Target, actin-related protein 2/3 complex subunit 5 from Trypanosoma: MSRMAPLLDKVENIPFPNLTFPHIRNIASELVTMGASDADIERELTSLTSQQQDTLMKVLYCCLEHDSKSSSTYFRWHAKLYALVGPGSITRVLTEKKV

Starting binder, an 87-residue minibinder: MERIRRLIRRTRRLKRILERALEDAEEEDETIRRWVRREMKVLKVMERYIRRLAREGESDEVIISRFVYHWENIGPEELEELLEDED

Computed backbone of the complex, before any changes:
Amino acid sequence: MSRMAPLLDKVENIPFPNLTFPHIRNIASELVTMGASDADIERELTSLTSQQQDTLMKVLYCCLEHDSKSSSTYFRWHAKLYALVGPGSITRVLTEKKV
Amino acid sequence: MERIRRLIRRTRRLKRILERALEDAEEEDETIRRWVRREMKVLKVMERYIRRLAREGESDEVIISRFVYHWENIGPEELEELLEDED
């Protein structure tokens, strides 16, 4: 079972410009404390739905912005996620209609 | 329209986020560093490209469509062409 899926569902409807660290603190904690190997990251990402993956992309940018001291962890997740879902996930963040 | 201004702001914001995070992280994995720098370059080139299209009077719809197309289809060779056009 994905530990992040229910957390991502809670912030799914927040547009990227409005996403702040209090919204994503629990997700950031999971990403940092998971101690994930590359295989663990890949398994977790493939267990997410497409919508949850798009939400995670927004969350990762927010984490990089607000908790940059853990950025090596967030970059690893970001790179794996990008490789899995492709560049369209980033264009959806950038062209999101709200705000 | 405001859509293009939002796209430019968001593109700049993502580039700044990556740039600052890379400086703060002392990331040692050169593959990841190279990948992040490539994403930063794409963001820079795409912002310049969008601003050029806006100056040329292209409609918001055309600009957004071309942004999405190039971002989603950009490969090593196409990235080099975009960078050369902007430089």
């Amino acid at each position: 079972m994905s530990r992040m899926a229910p957390l991502l569902d809670k912030v799914e409807n927040i547009p990227f410009p409005n996403l702040t660290f209090p919204h994503i603190r629990n997700i950031a904690s999971e990403l940092v404390t998971m101690g994930a190997s590359d295989a663990d990251i890949e398994r977790e990402l493939t267990s997410l739905t497409s919508q949850q993956q798009d939400t995670l992309m927004k969350v990762l940018y927010c984490c990089l912005e607000h908790d940059s001291k853990s950025s090596s962890t967030y970059f690893r997740w970001h790179a794996k996620l990008y490789a899995l879902v492709g560049p369209g996930s980033i264009t959806r963040v950038l062209t999101e209609k709200k705000v | 329209m405001e859509r293009i201004r939002r796209l430019i702001r968001r593109t700049r914001r993502l580039k700044r986020i990556l740039e600052r995070a890379l400086e703060d992280a002392e990331e040692e994995d050169e593959t990841i560093r190279r990948w992040v720098r490539r994403e930063m370059k794409v963001l820079k080139v795409m912002e310049r490209y969008i601003r050029r299209l806006a100056r040329e009077g292209e409609s918001d719809e055309v600009i957004i469509s071309r942004f999405v197309y190039h971002w989603e289809n950009i490969g090593p060779e196409e990235l080099e062409e975009l960078l050369e056009d902007e430089d």

The target site was largely helical, running from F16 and P17 across Y61, L64, E65 and F75 to H78, Y82 and the P87–T95 stretch. All structures and binding effects described here were computed, not measured. Mutations refer to the binder, and each candidate was compared with the working design, initially the starting binder.

Candidate 1 combined R13Y, A21V and L22I in helix 1. R13 had touched target F16 and formed a salt bridge with E65, while A21 and L22 lay against target F75. With these mutations, the binder was predicted to underperform the working design. Y13 traded the salt bridge for a hydrogen bond and I22 lost contact, either of which may have contributed.

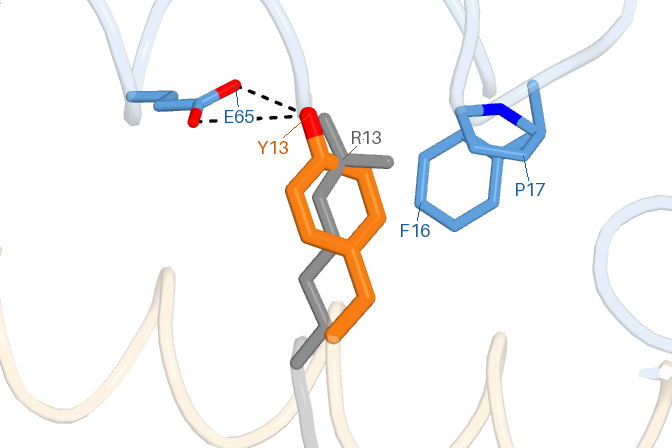
R13Y near target F16, P17 and E65, with the old side chain gray, the new one orange and target residues blue. The close-ups each come from a single predicted structure, whose polar contacts are dashed; the text counts only contacts that most of the models share.

Candidate 2 carried I17K, A21S, E39R and E72R. I17 and A21 had contacted target L64, E39 had hydrogen-bonded to target Y61 and H78, and E72 to target T91. The binder was expected to bind far less avidly. No reliable complex emerged, leaving the burial of K17 and the two charge reversals as possible causes.

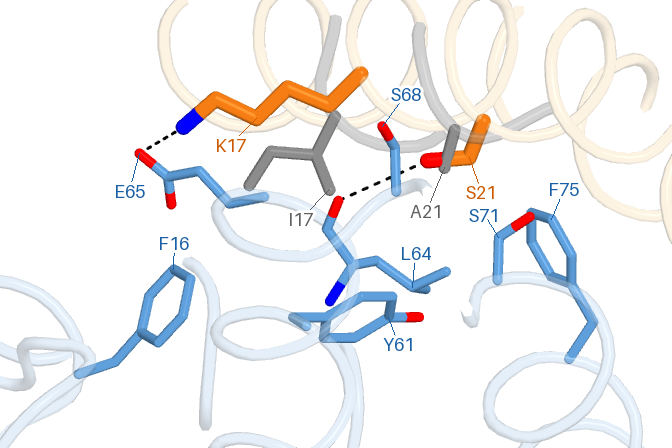
A21S and I17K near target L64, E65, S71 and F75.

Candidate 3 introduced R10Y, V36I and E39F. R10 had hydrogen-bonded to the target backbone from L94 onward, V36 had touched target F75, and E39 had bonded to target Y61 and H78. Carrying these mutations, the binder was predicted to attach far less firmly. Its placement was too uncertain to identify a cause.

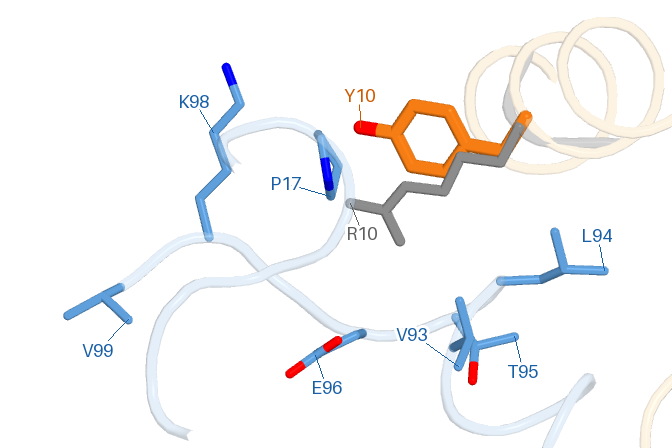
R10Y beside target P17 and the V93–V99 segment.

Candidate 4 made R13V, L14W and A21H along helix 1, where the old residues had met target F16, Y61, L64, E65, F75 and L94. The variant was predicted to lose much affinity. The binder shifted, V13 lost contact, and W14 left target F16 and L94 for L64 while keeping Y61. The larger rings may have displaced the helix.

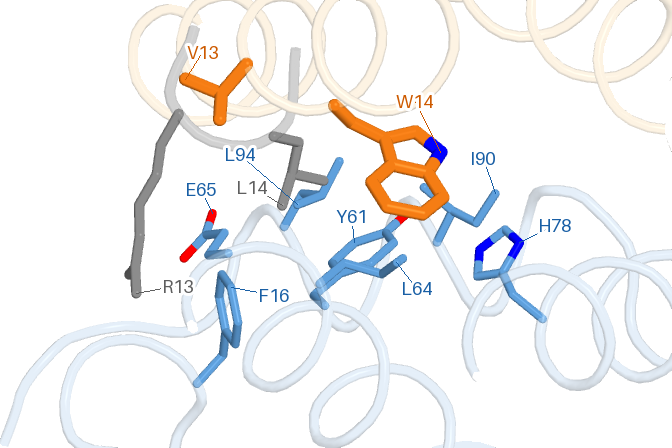
L14W and R13V near target F16, Y61, L64, E65 and L94.

Candidate 5 combined A21L, I32E and E72K. A21 and I32 had both touched target F75, and E72 had rested on target P87, G88 and T91. In the model, the binder appeared to fall far short of the working design. No dependable binding mode was found, although a carboxylate beside target F75 was a plausible liability.

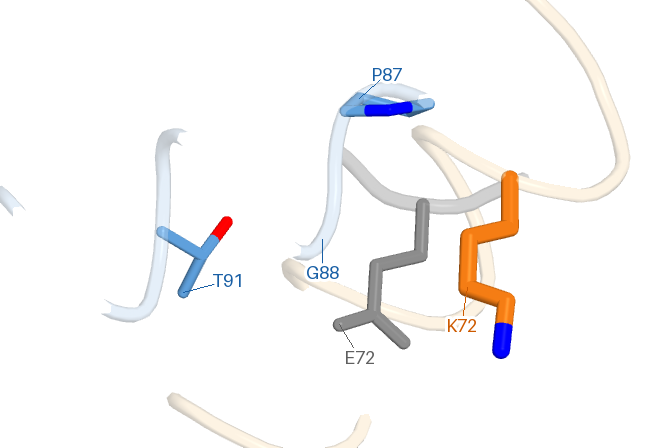
E72K near target P87, G88 and T91.

Candidate 6 carried only I17F, at a helix 1 position that had contacted target L64 and E65. The binder was expected to bind much less avidly. F17 left target L64 for Y61, and binder R13 lost target F16, suggesting that the ring fitted poorly where isoleucine had sat.

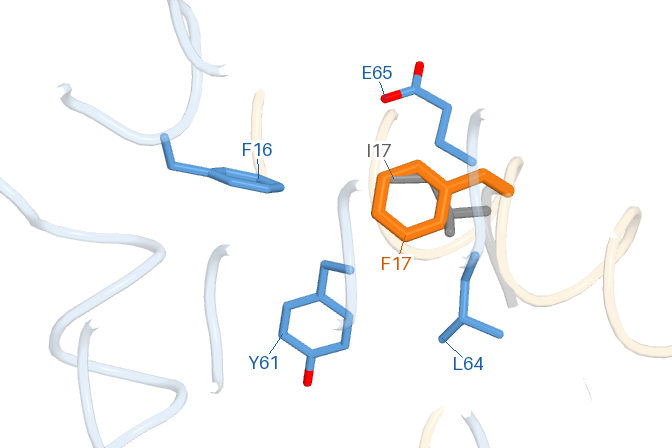
I17F among target F16, Y61, L64 and E65.

Candidate 7 made W71Y in helix 3. W71 had hydrogen-bonded to the backbone of target P87 and packed against P87, I90, T91 and L94. Carrying W71Y, the binder was predicted to attach more firmly, and it became the working design. Y71 gave up the hydrogen bond and target L94, while binder R10 reached target P17 and binder E27 bonded to target S72. The smaller ring may have let the binder settle better.

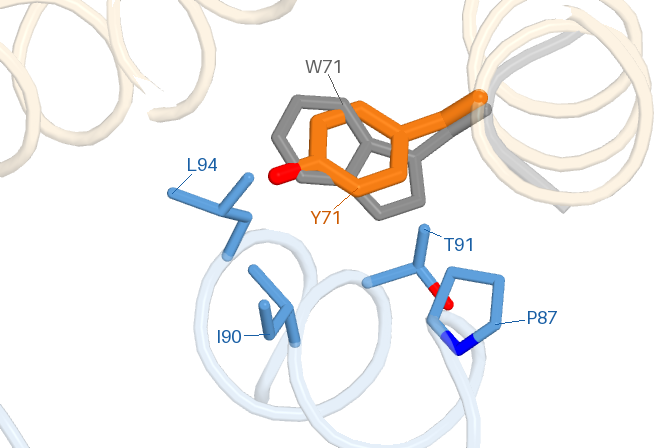
W71Y beside target P87, I90, T91 and L94.

Candidate 8 made W35N in helix 2, removing a ring that had covered target H78, A79 and Y82. The variant was predicted to keep about the same affinity. N35 made no lasting contact, so the tryptophan's packing had apparently contributed little.

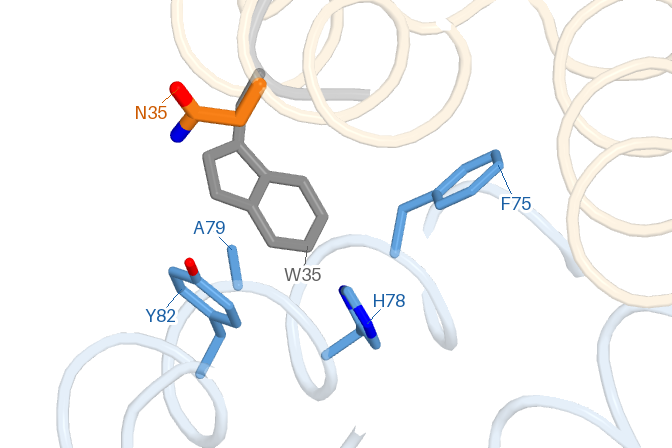
W35N near target H78, A79 and Y82.

Candidate 9 combined R10L, A25L, E39Q and G75S. R10 had bonded to the backbone of target L94 and E96, and E39 to target Y61 and H78. The loop residue A25 had grazed target S71 and S72, and binder G75 had no stable contact. With these mutations, the modelled binder roughly matched the working design. L10 packed against target F16, P17 and L94, and L25 reached target F75, but Q39 disengaged. Gains and losses may have cancelled.

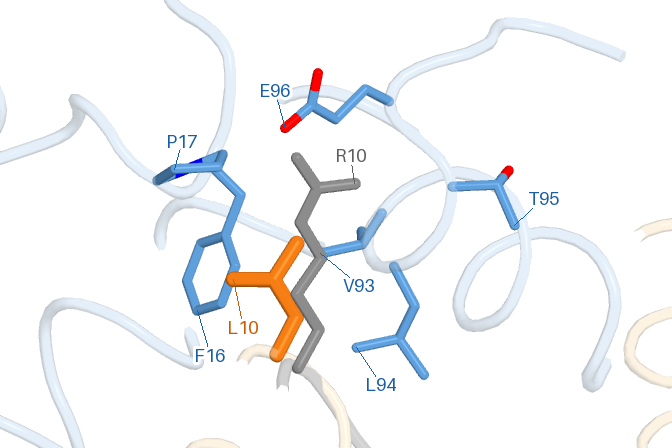
R10L near target F16, P17, L94 and E96.

Candidate 10 made E27H in a loop, where E27 had hydrogen-bonded to target S72. The binder was expected to bind much as before. H27 held no contact, suggesting that this bond was dispensable.

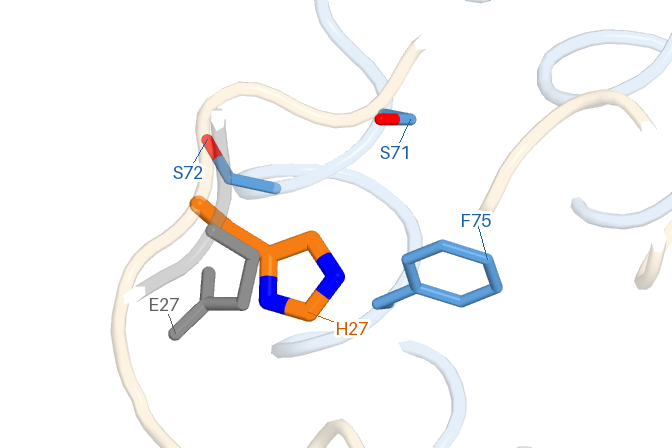
E27H near target S71, S72 and F75.

Candidate 11 carried R10L, T11V and Y71F. R10 had touched target P17 and L94 and bonded to the target backbone, T11 had brushed target L94, and Y71 had rested on target P87, I90 and T91. The binder was predicted to attach more firmly and replaced the working design. L10 kept target P17, V11 packed against L94, and F71 kept only T91. Binder M46 gained target P87 and I90, while binder E72 lost its contacts. Nonpolar packing seemed to outweigh the lost hydrogen bonds, though no single mutation could be credited.

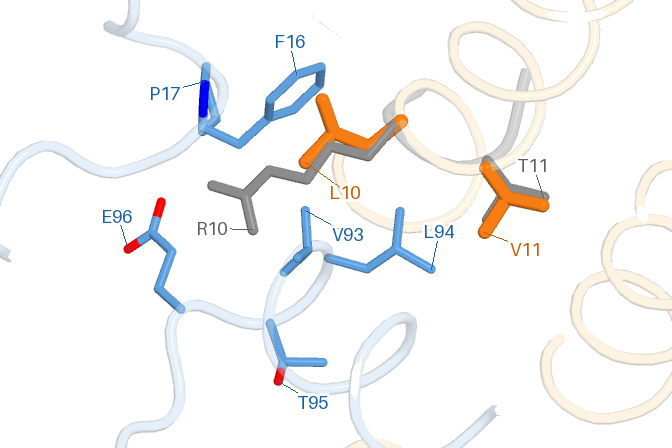
R10L and T11V near target F16, P17 and L94.

Candidate 12 combined A21G, A25L, I32L and W35Y. A21 had touched target L64 and F75, A25 had skimmed target S68, S71 and S72, I32 had met target F75, and W35 had covered target H78, A79 and Y82. The variant was predicted to gain affinity, and all four mutations were carried forward. G21 kept a backbone hydrogen bond to target S71, L25 and L32 both packed against target S72 and F75, and Y35 hydrogen-bonded to target H78. Glycine may have made room for closer packing around target F75, which binder L18 also reached.

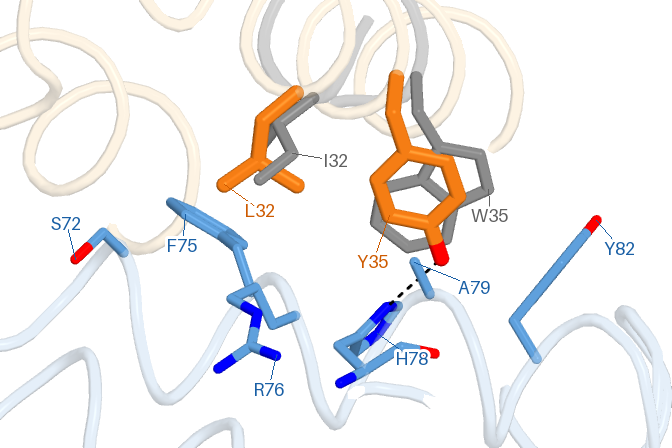
W35Y and I32L along target S72, F75, R76, H78 and A79.

Candidate 13 made L14F, L25N, L32F and L43I. L14 had contacted target F16, Y61 and L94, L25 and L32 had flanked target F75, and L43 had grazed target I90. In the model, the binder appeared about level with the working design. F14 added target I90 and V93, and N25 bonded to target S71, perhaps offsetting the contacts lost by binder G21 and D24.

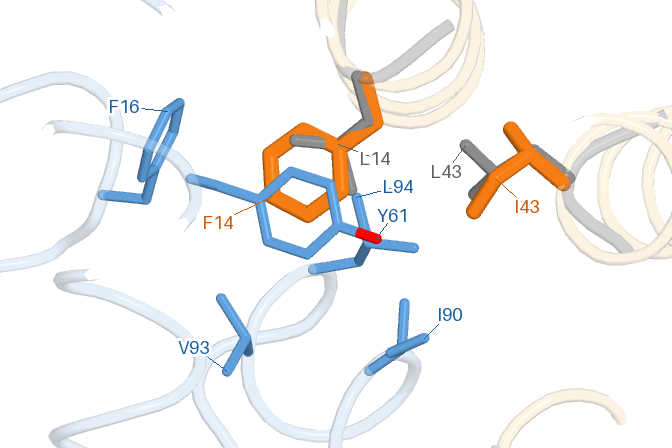
L14F and L43I near target F16, Y61, I90, V93 and L94.

Candidate 14 combined G21F, L25N, I64F and F71M. G21 had bonded to target S71, L25 had packed against target S71, S72 and F75, and the helix 3 residues I64 and F71 had touched target T95 and T91, respectively. The binder was expected to bind less avidly. F21 met target F75 but lost the backbone bond, N25 nearly disengaged, and M71 added target P87. Crowding at position 21 was one possible explanation.

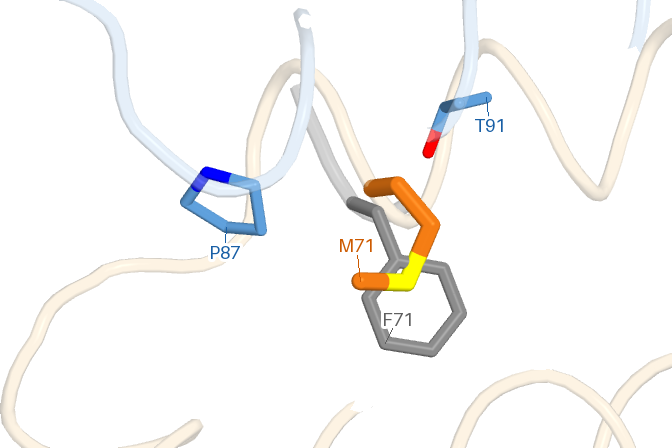
F71M beside target P87 and T91.

Candidate 15 carried D24G, R33K and E39Q. D24 had hydrogen-bonded to target S68, R33 had no stable contact, and E39 had packed against target H78 and Y82. The binder was predicted to attach about as firmly. G24 lost target S68 and Q39 kept both contacts, so neither acid seemed essential.

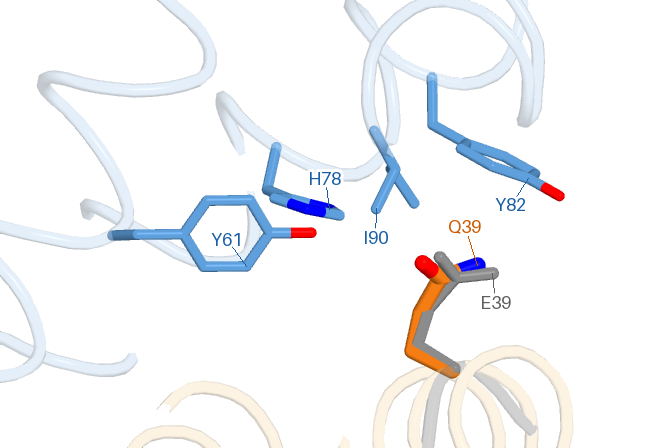
E39Q near target H78 and Y82.

Candidate 16 made R38E, E39S and V42F in helix 2. R38 and V42 had brushed target Y82, and E39 had lain against target H78 and Y82. The variant was predicted to lose affinity. S39 kept only slight contact, and F42 took over target P87 and I90 from binder M46. Either change may have loosened the fit.

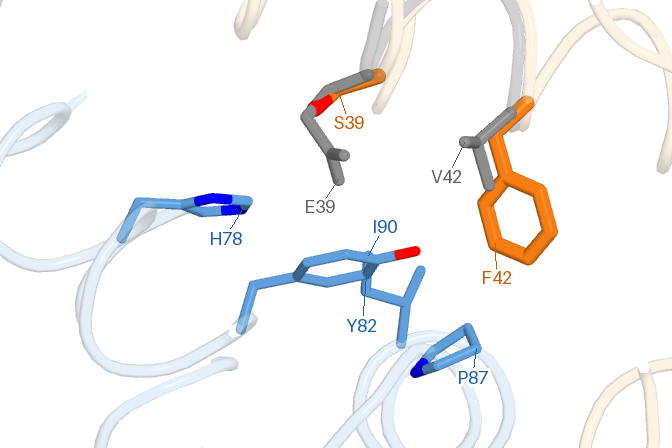
E39S and V42F near target H78, Y82, P87 and I90.

Candidate 12 was the best design overall, with a confidently modelled interface and far stronger predicted binding than the starting binder. It carried R10L, T11V, A21G, A25L, I32L, W35Y and W71F.

Final sequence: MERIRRLIRLVRRLKRILERGLEDLEEEDETLRRYVRREMKVLKVMERYIRRLAREGESDEVIISRFVYHFENIGPEELEELLEDED

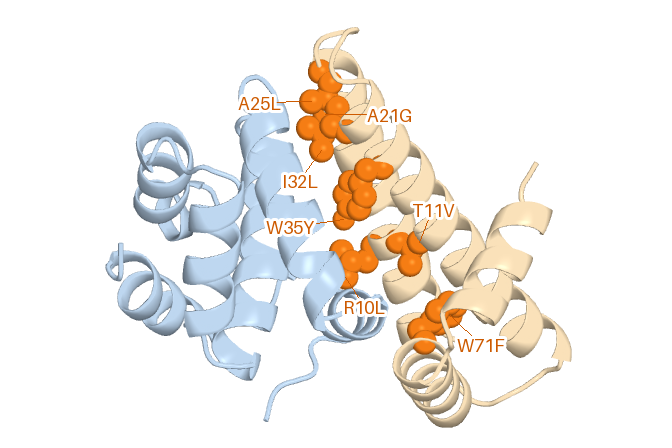
The final complex, with the target pale blue, the binder pale orange and the changed side chains as orange spheres.

The predictions favored a mostly nonpolar interface. Binder L7, L10, V11, L14 and I17 covered target F16, P17, Y61, L64 and L94, with binder R13 forming a salt bridge to target E65. Aliphatic side chains at binder positions 18, 25, 32 and 36 surrounded target F75, with glycine at 21 beside them. Binder Y35 and a glutamate or glutamine at 39 suited target H78. Binder M46, F67 and a ring smaller than tryptophan at 71 covered the target's P87–T95 stretch.

The clearest mutation to avoid was phenylalanine at binder position 17. Anything larger than alanine at 21, positive charge at 72, and arginine, phenylalanine or serine at 39 also accompanied weaker predicted binding, though always alongside other mutations.